# Designing a minibinder against pyruvate:ferredoxin oxidoreductase

The target was a bacterial pyruvate:ferredoxin (flavodoxin) oxidoreductase, possibly a single domain of it, and the binder was a 75-residue miniprotein.

Target sequence: MPKKDLGLLAMTYGNIYVAKVAMGANTNQTVKAFVEAEAYPGPSLIIAYSHCIAHGINMTLGHQEQKKAVACGHWPLYRFDPRLTEQGKNPLQLDSKAPTIEFEEYAYGENRYRTLKQSKPEAAAKLIKLASNDAVKRYALMEQLANLNCDK

Starting binder: VVEVEFKFFVDLYDDDVVVVIFKFRREGSDNYIIVYVEVEVDSDDPEEIAEIVKEIYEAIVRIVLLIRELKEEEQ

Predicted structure:
């Protein structure tokens, strides 16, 4: 079953500030999103990705996994600011670049995918291919939306 | 007065994902900032998950409080 995209859904309202962030991947973009949301005179939604570690797992490894999620296109970074529409600008600002690594490189940094690979390697390969295609399509959609010319 | 609502739940279906949701009300406003955090975890131990949730809570609340402190200094 395809996963719902909460950010896309929220953006359809038009009057909600929406941001997608990953603190360990881009701290400056994360802070900017919170500052803009705090200043926005309407409702705001910040969707954050984190990879947090128990058992004394190195915080550096958690940040690297967040960077991979962004770099493979699984977790695009963006800010949707309705105030820009009033200025004749596209409200969607894409803050992450096109994928530079394969989804598989990100995926096997996550326990859920490693466990599946160990127990059901053919199912893991199939899931990775499907998820990779979804990530590429999702990033491409965000890129196209962010590049729209918002002339009146 | 800073109003914070805090919830978390664990998605147990094929995923080791914890979702933490915050709701911060802006002072003097009917509007809210919703922070929806997806946390990838590598533990099914309730105590370890609780420590992870605590770390996320502290990080998000700290960011919001810092931003509001800086905003107050601007006048």
């Amino acid at each position: 079953m395809p996963k719902k995209d909460l950010g896309l859904l929220a953006m359809t309202y038009g009057n909600i500030y929406v941001a997608k962030v990953a603190m360990g991947a881009n701290t400056n973009q994360t802070v900017k999103a919170f500052v803009e949301a705090e200043a926005y005179p309407g409702p705001s939604l910040i969707i954050a990705y984190s990879h947090c570690i128990a058992h004394g797992i190195n915080m550096t490894l958690g940040h690297q996994e967040q960077k991979k999620a962004v770099a493979c296109g699984h977790w695009p970074l963006y800010r949707f600011d309705p105030r820009l529409t009033e200025q004749g600008k596209n409200p969607l600002q894409l803050d992450s670049k096109a994928p530079t690594i394969e989804f598989e490189e990100y995926a096997y940094g996550e326990n859920r995918y490693r466990t599946l690979k160990q127990s059901k390697p053919e199912a893991a390969a199939k899931l990775i291919k499907l998820a990779s295609n979804d990530a590429v399509k999702r990033y491409a959609l965000m890129e196209q939306l962010a590049n729209l010319n918002c002339d009146k | 007065v800073v109003e914070v609502e805090f919830k978390f739940f664990v998605d147990l279906y094929d995923d080791d994902v914890v979702v933490v949701i915050f709701k911060f009300r802006r002072e003097g406003s009917d509007n809210y900032i919703i922070v929806y955090v997806e946390v990838e975890v590598d533990s099914d131990d309730p105590e370890e998950i609780a420590e992870i949730v605590k770390e996320i809570y502290e990080a998000i609340v700290r960011i919001v409080l810092l931003i509001r402190e800086l905003k107050e200094e601007e006048q």

The site centred on an exposed target strand, Ser44 to Cys52, which paired with the binder's third strand. Beside it, a target helix carrying Phe34, Val35 and Glu38 met the binder's helix. The target's Gly42 loop lay at one end of the paired strands, and its Glu110, Asn111 and Arg112 at the other.

All structures and outcomes were computed rather than measured, with each change in binding reflecting how a structure prediction model rated that variant's interface. Every round was built on and compared with the reference, the best design so far.

## Round 1: I34H/Y36V/D42S/S43M

Binder Ile34 and Tyr36, both in the paired strand, rested on target Leu45 and Leu6, respectively. Asp42 touched target Asn111, and Ser43 grazed target Ala54 and His55. The variant ranked far lower. The strand's backbone bonds survived and Val36 reached both leucines, but His34 left target Leu45 and neither new loop residue held a contact. Putting a polar ring beside a leucine may have contributed.

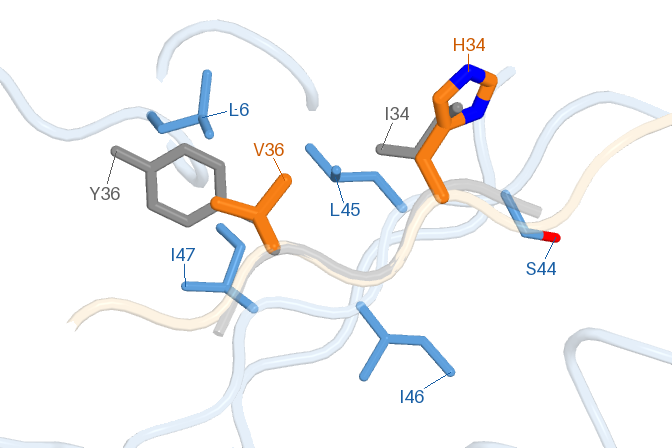
Y36V and I34H near target Leu6, Leu45 and Ile46, with old side chains in gray, new ones in orange and target residues in blue. These views use one predicted model apiece and draw its polar contacts as dashes; the text counts only contacts that most of the models share.

## Round 2: R26L/N31L/Y36I/E40I

In a binder loop, Arg26 hydrogen-bonded to target Ser44 and the backbone of target Ala37, Glu38, Tyr40 and Gly42, while Asn31 bonded to the target's Pro41 backbone. Tyr36 touched target Leu6, and Glu40 formed a salt bridge with target Arg112. By the model, binding became far less likely. Ile36 shifted to target Leu45, Ile40 lost the bridge, and both leucines gave up the loop's hydrogen bonds, plausibly a major cost.

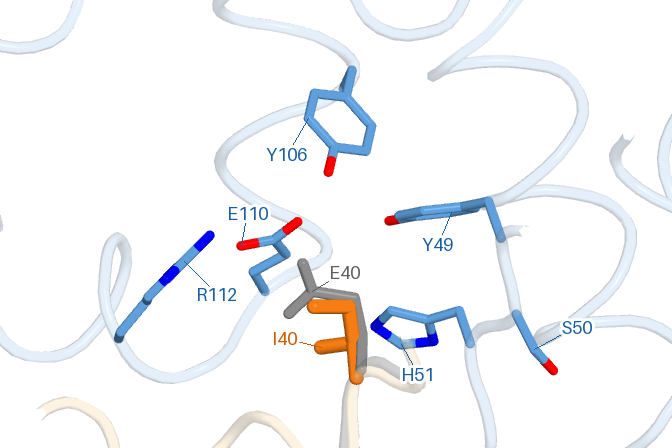
E40I beside target Tyr49, His51, Glu110 and Arg112.

## Round 3: K71L

Lys71, late in the binder's helix, only brushed target Glu38. Its replacement left the ranking essentially unchanged. Leu71 settled against that glutamate, apparently too small a gain to matter alone.

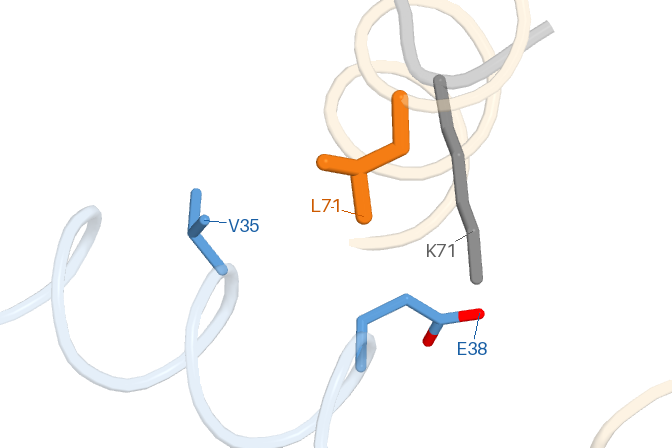
K71L near target Val35 and Glu38.

## Round 4: E40I

Besides bridging to target Arg112, binder Glu40 lay against target Tyr49, His51 and the like-charged Glu110. This variant ranked level with the reference. Ile40 kept the packing and backbone bonds, so losing an attraction and a repulsion together may have balanced out. That suggested round 2's drop involved its other substitutions.

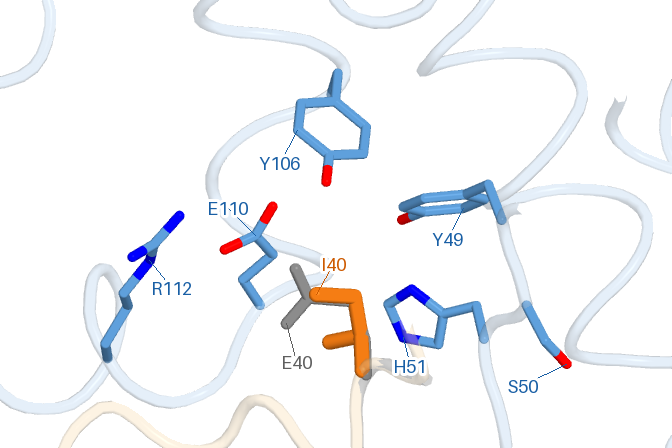
E40I among target Tyr49, Ser50, His51, Glu110 and Arg112.

## Round 5: R26K

Binder Arg26 donated hydrogen bonds where the target's helix turned into a loop. With lysine, the design ranked higher and became the reference. Lys26 bonded to target Ser44 and the backbone of target Ala37, Tyr40 and Gly42, and lay against target Glu38. Its compact charged tip probably fitted this cluster of oxygens better than arginine's broad, flat one.

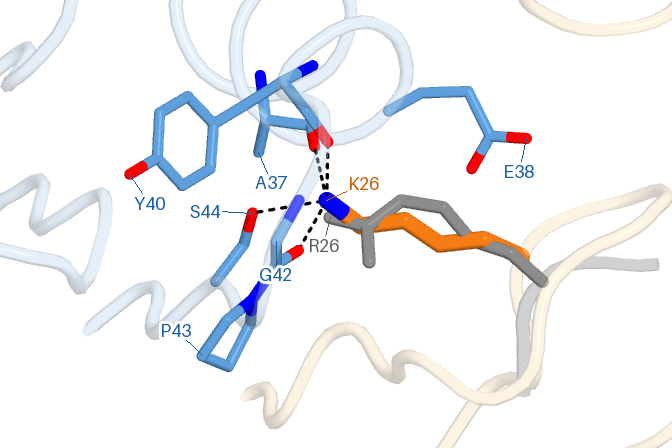
R26K beside target Ala37, Glu38, Tyr40, Gly42 and Ser44.

## Round 6: D16E/I34A/V37A/E55F

Binder Asp16, in the second strand, hydrogen-bonded to target Asn111 and the target's Arg112 backbone. Ile34 and Val37 covered target Leu45 and Ala48, and helix residue Glu55 skimmed target Ile57. The model judged the variant less likely to bind. Phe55 gained target Ile57 and Met59, but Glu16 lost its hydrogen bonds and both alanines gave up most of their packing. Thinner cover along the strand may have outweighed the gain.

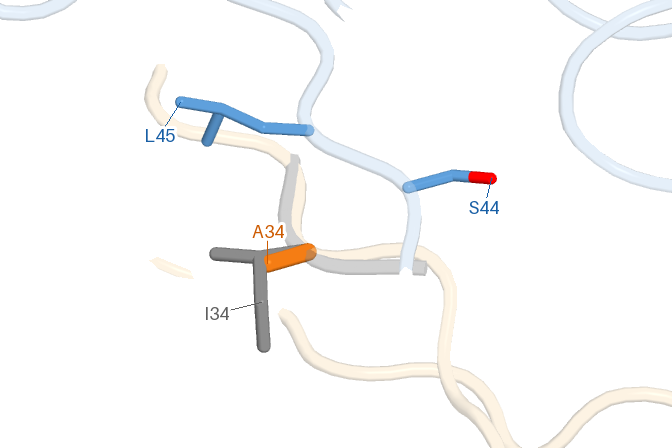
I34A next to target Ser44 and Leu45.

## Round 7: E40N

Binder Glu40 still sat between the opposite charges of target Glu110 and Arg112. The ranking barely moved. Asn40 kept the strand pairing and hydrogen-bonded to target Glu110, perhaps offsetting the lost salt bridge and packing.

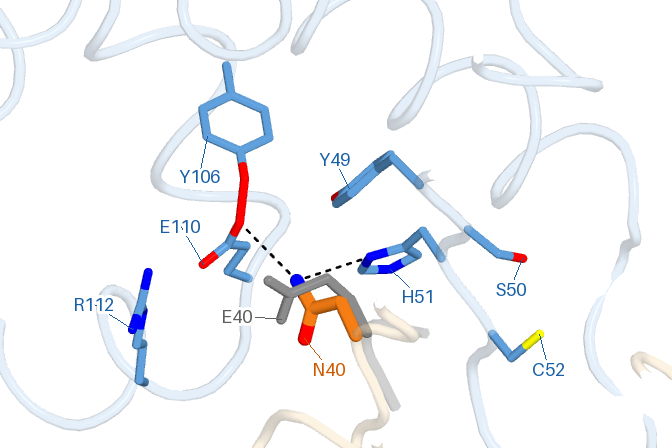
E40N near target Tyr49, His51, Glu110 and Arg112.

## Round 8: D42E/I52W/I67F/R68H

Binder Asp42 lightly touched target Cys52 and Asn111. Along the helix, Ile52 met target Cys52 and Ala54, Ile67 met target Phe34, Val35 and Glu38, and Arg68 formed a salt bridge with that glutamate. The combination fell far below the reference. Glu42 bonded to the target's Asn111 backbone and Trp52 added target Ile53, but His68 lost the bridge, and both Phe67 and Val64 lost target Phe34. Loosened helix packing was a plausible cause.

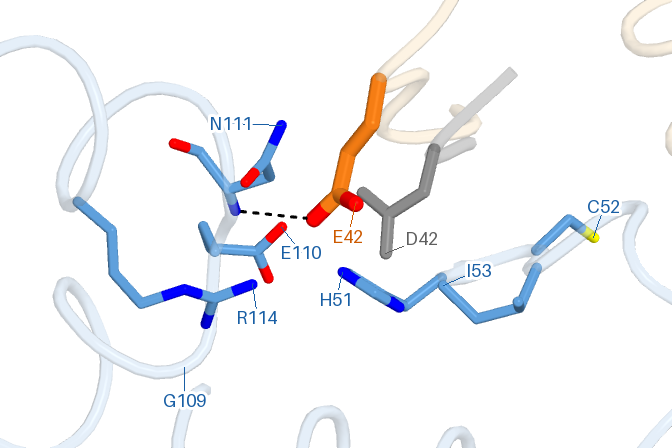
D42E near target His51, Glu110, Asn111 and Arg114.

## Round 9: D42E

Binder Asp42, with its faint loop contacts, was now changed alone. Binding was about as likely as before, by the model. Glu42 formed a salt bridge with target Arg114 but approached target Glu110, possibly cancelling the benefit. This pointed to the helix substitutions in round 8.

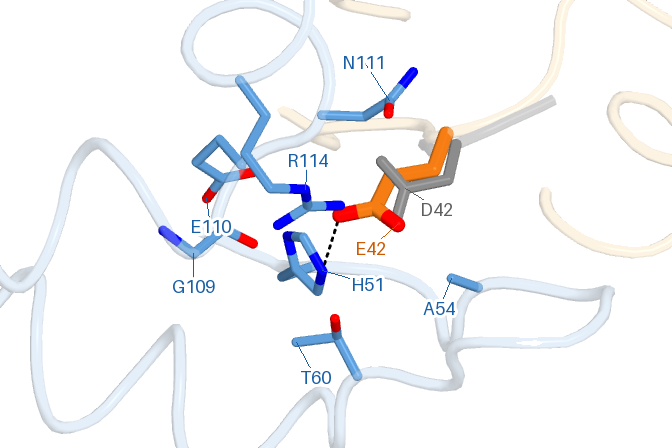
D42E beside target His51, Glu110, Asn111 and Arg114.

## Round 10: D14N/K26P/E38D/R68Q

Binder Asp14 and Arg68 formed salt bridges with target Arg112 and Glu38, respectively. Lys26 bonded into the target's loop, and the binder's own Glu38 leaned on target Trp75. A large drop in rank followed. Asp38 traded that tryptophan for a bridge to target Lys3, Asn14 and Gln68 held no contacts, and Pro26 could donate no hydrogen bonds. The losses at 26 and 68 echoed rounds 2 and 8, though neither was isolated.

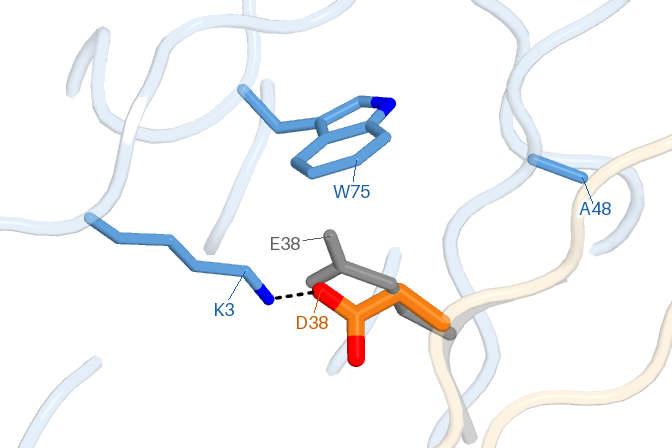
E38D near target Lys3, Ala48 and Trp75.

## Round 11: Y32F

Tyr32, early in the binder's third strand, bonded to target Ser44 through its backbone alone. Phenylalanine ranked about the same. The backbone bond remained, and the hydroxyl seemed dispensable.

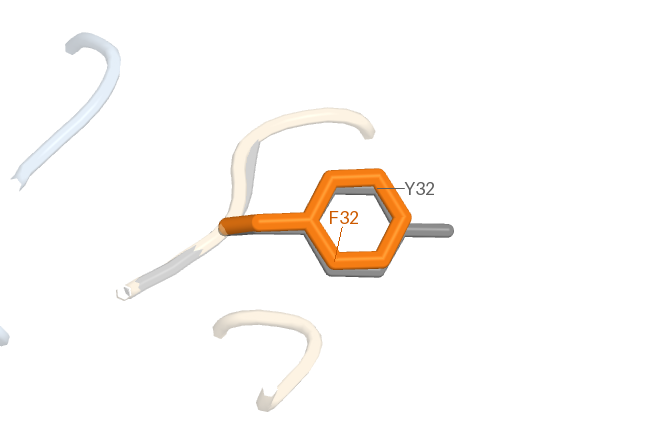
Y32F, with no target residue close enough to draw.

## Round 12: Y32T

Binder Tyr32, whose ring touched nothing on the target, was next exchanged for threonine. The model found this design less likely to bind. Thr32 kept its backbone bond, but Lys26 lost its bonds to the target backbone and bridged to target Glu38, while Asn31 bonded to the backbone instead. An aromatic ring at 32 may therefore help position the binder's loop.

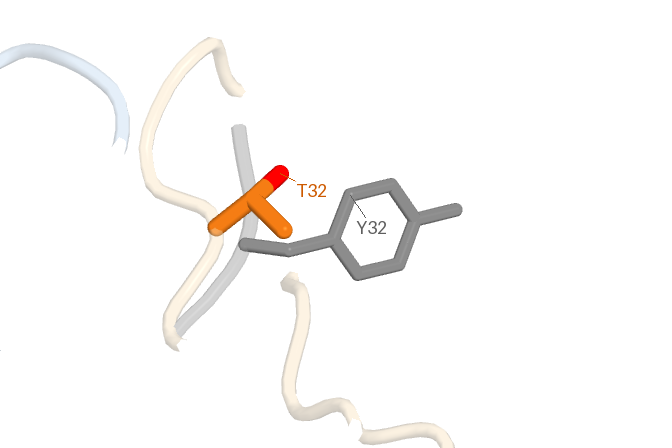
Y32T, with no target residue within drawing range.

## Round 13: D16Y/V64M/I67A/K71L

Binder Asp16 hydrogen-bonded to target Asn111 and Arg112. On the helix, Val64 touched target Phe34, Ile67 touched target Phe34, Val35 and Glu38, and Lys71 had no lasting partner. This set ranked higher and was carried forward as the reference.

Tyr16 rested on target Asn111, Met64 spanned target Phe34 and Glu38, and Ala67 retained target Phe34 and Val35. Leu71 reached target Val35, Glu38 and Ala39, while binder Leu66 and Leu70 gained target Val31 and Val35. A smaller residue at 67 may have let the helices nestle closer, although no single substitution could be credited.

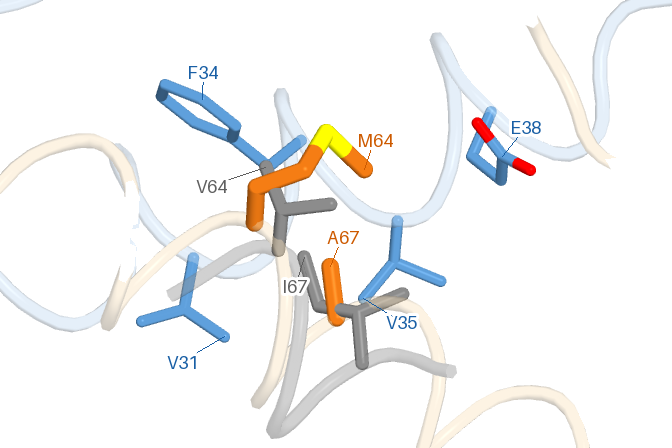
I67A and V64M against target Val31, Phe34, Val35 and Glu38.

## Round 14: D15S/K26R/E48R/I52M

Binder Asp15 grazed target Arg112, Lys26 held the target's loop, and helix residues Glu48 and Ile52 touched target His55 and Cys52, respectively. The result ranked lower. Met52 kept its contact, Ser15 had none, and Arg48 only skimmed target Ala54. Arg26 bonded to the backbone of target Glu38 and Tyr40 but missed target Ala37, Gly42 and Ser44, and the strand pairing loosened at target Ala48. This was consistent with round 5's preference for lysine.

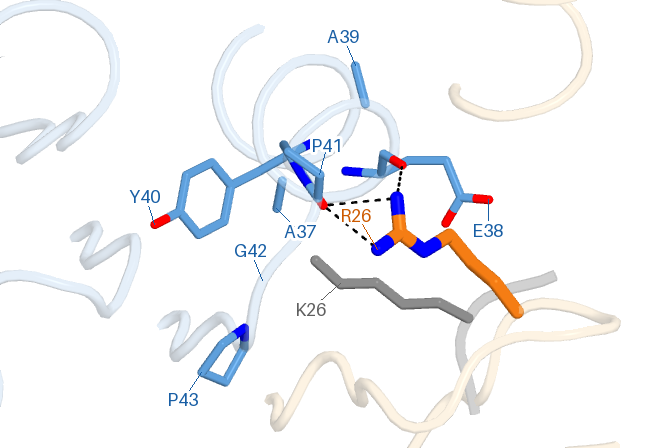
K26R beside target Ala37, Glu38, Tyr40 and Gly42.

## Round 15: E40N

In this reference too, binder Glu40 bridged to target Arg112 beside target Glu110. The model saw no real difference in the likelihood of binding. Asn40 hydrogen-bonded to target Tyr49 and Glu110, again seemingly an even trade.

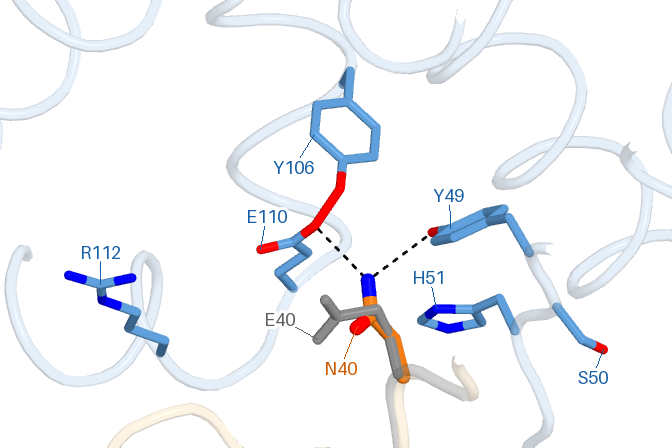
E40N among target Tyr49, His51, Glu110 and Arg112.

## Round 16: L66R

Leu66, on the binder's helix, lay against target Val31. The variant held roughly the same rank. Arg66 made no stable contact, suggesting that the leucine's contribution was marginal.

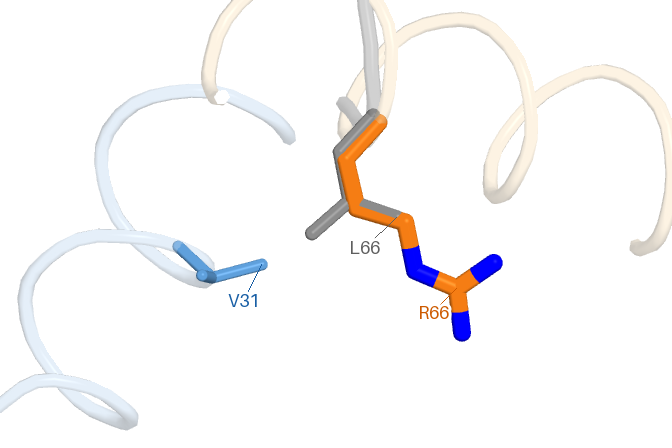
L66R near target Val31.

## Round 17: E40Y/L66W/A67F/L70I

Binder Glu40 bridged to target Arg112, while Leu66, Ala67 and Leu70 covered target Val31, Phe34 and Val35. By the model, the variant was less likely to bind. Tyr40 swapped the bridge for packing, Trp66 kept target Val31, Phe67 added it, and Ile70 lost target Val35. As in round 8, phenylalanine at 67 may have crowded the helices.

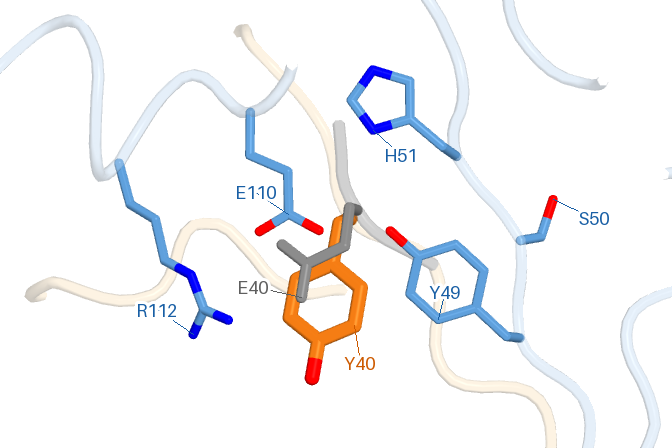
E40Y beside target Tyr49, His51, Glu110 and Arg112.

## What the predictions favor

The best design came from round 13 and carried D16Y/R26K/V64M/I67A/K71L. It ranked far above the start, with a confidently predicted interface.

Final binder: VVEVEFKFFVDLYDDYVVVVIFKFRKEGSDNYIIVYVEVEVDSDDPEEIAEIVKEIYEAIVRIMLLARELLEEEQ

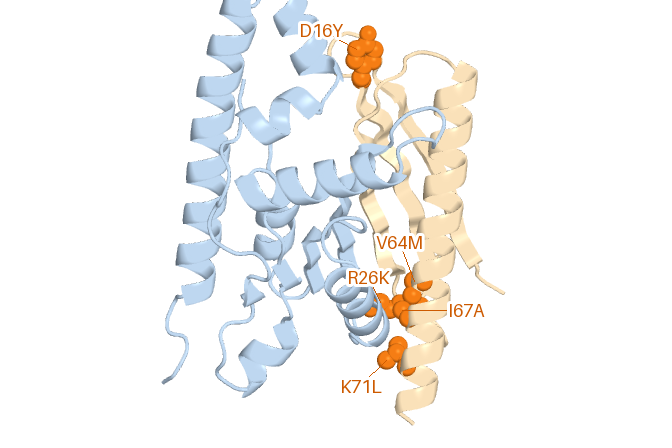
The whole final complex, with the target in pale blue, the binder in pale orange and the changed side chains as orange spheres.

The predictions favor a binder strand, residues 32 to 40, paired with target Ser44 to Cys52 and kept hydrophobic from 33 to 37. Single substitutions support lysine at binder position 26, bonding into the target's Gly42 loop, and an aromatic ring at 32. Combined substitutions suggest a snug nonpolar helix face against target Phe34 and Val35, with Met64, a small Ala67, Leu70 and Leu71, plus Arg68 paired with target Glu38.

Binder positions 40, 42 and 66 tolerated the single changes tried but gained nothing from them. The changes to avoid are threonine at 32 and, on the less certain evidence of combinations, leucine or proline at 26, histidine or alanine at 34, phenylalanine at 67 and removal of Arg68.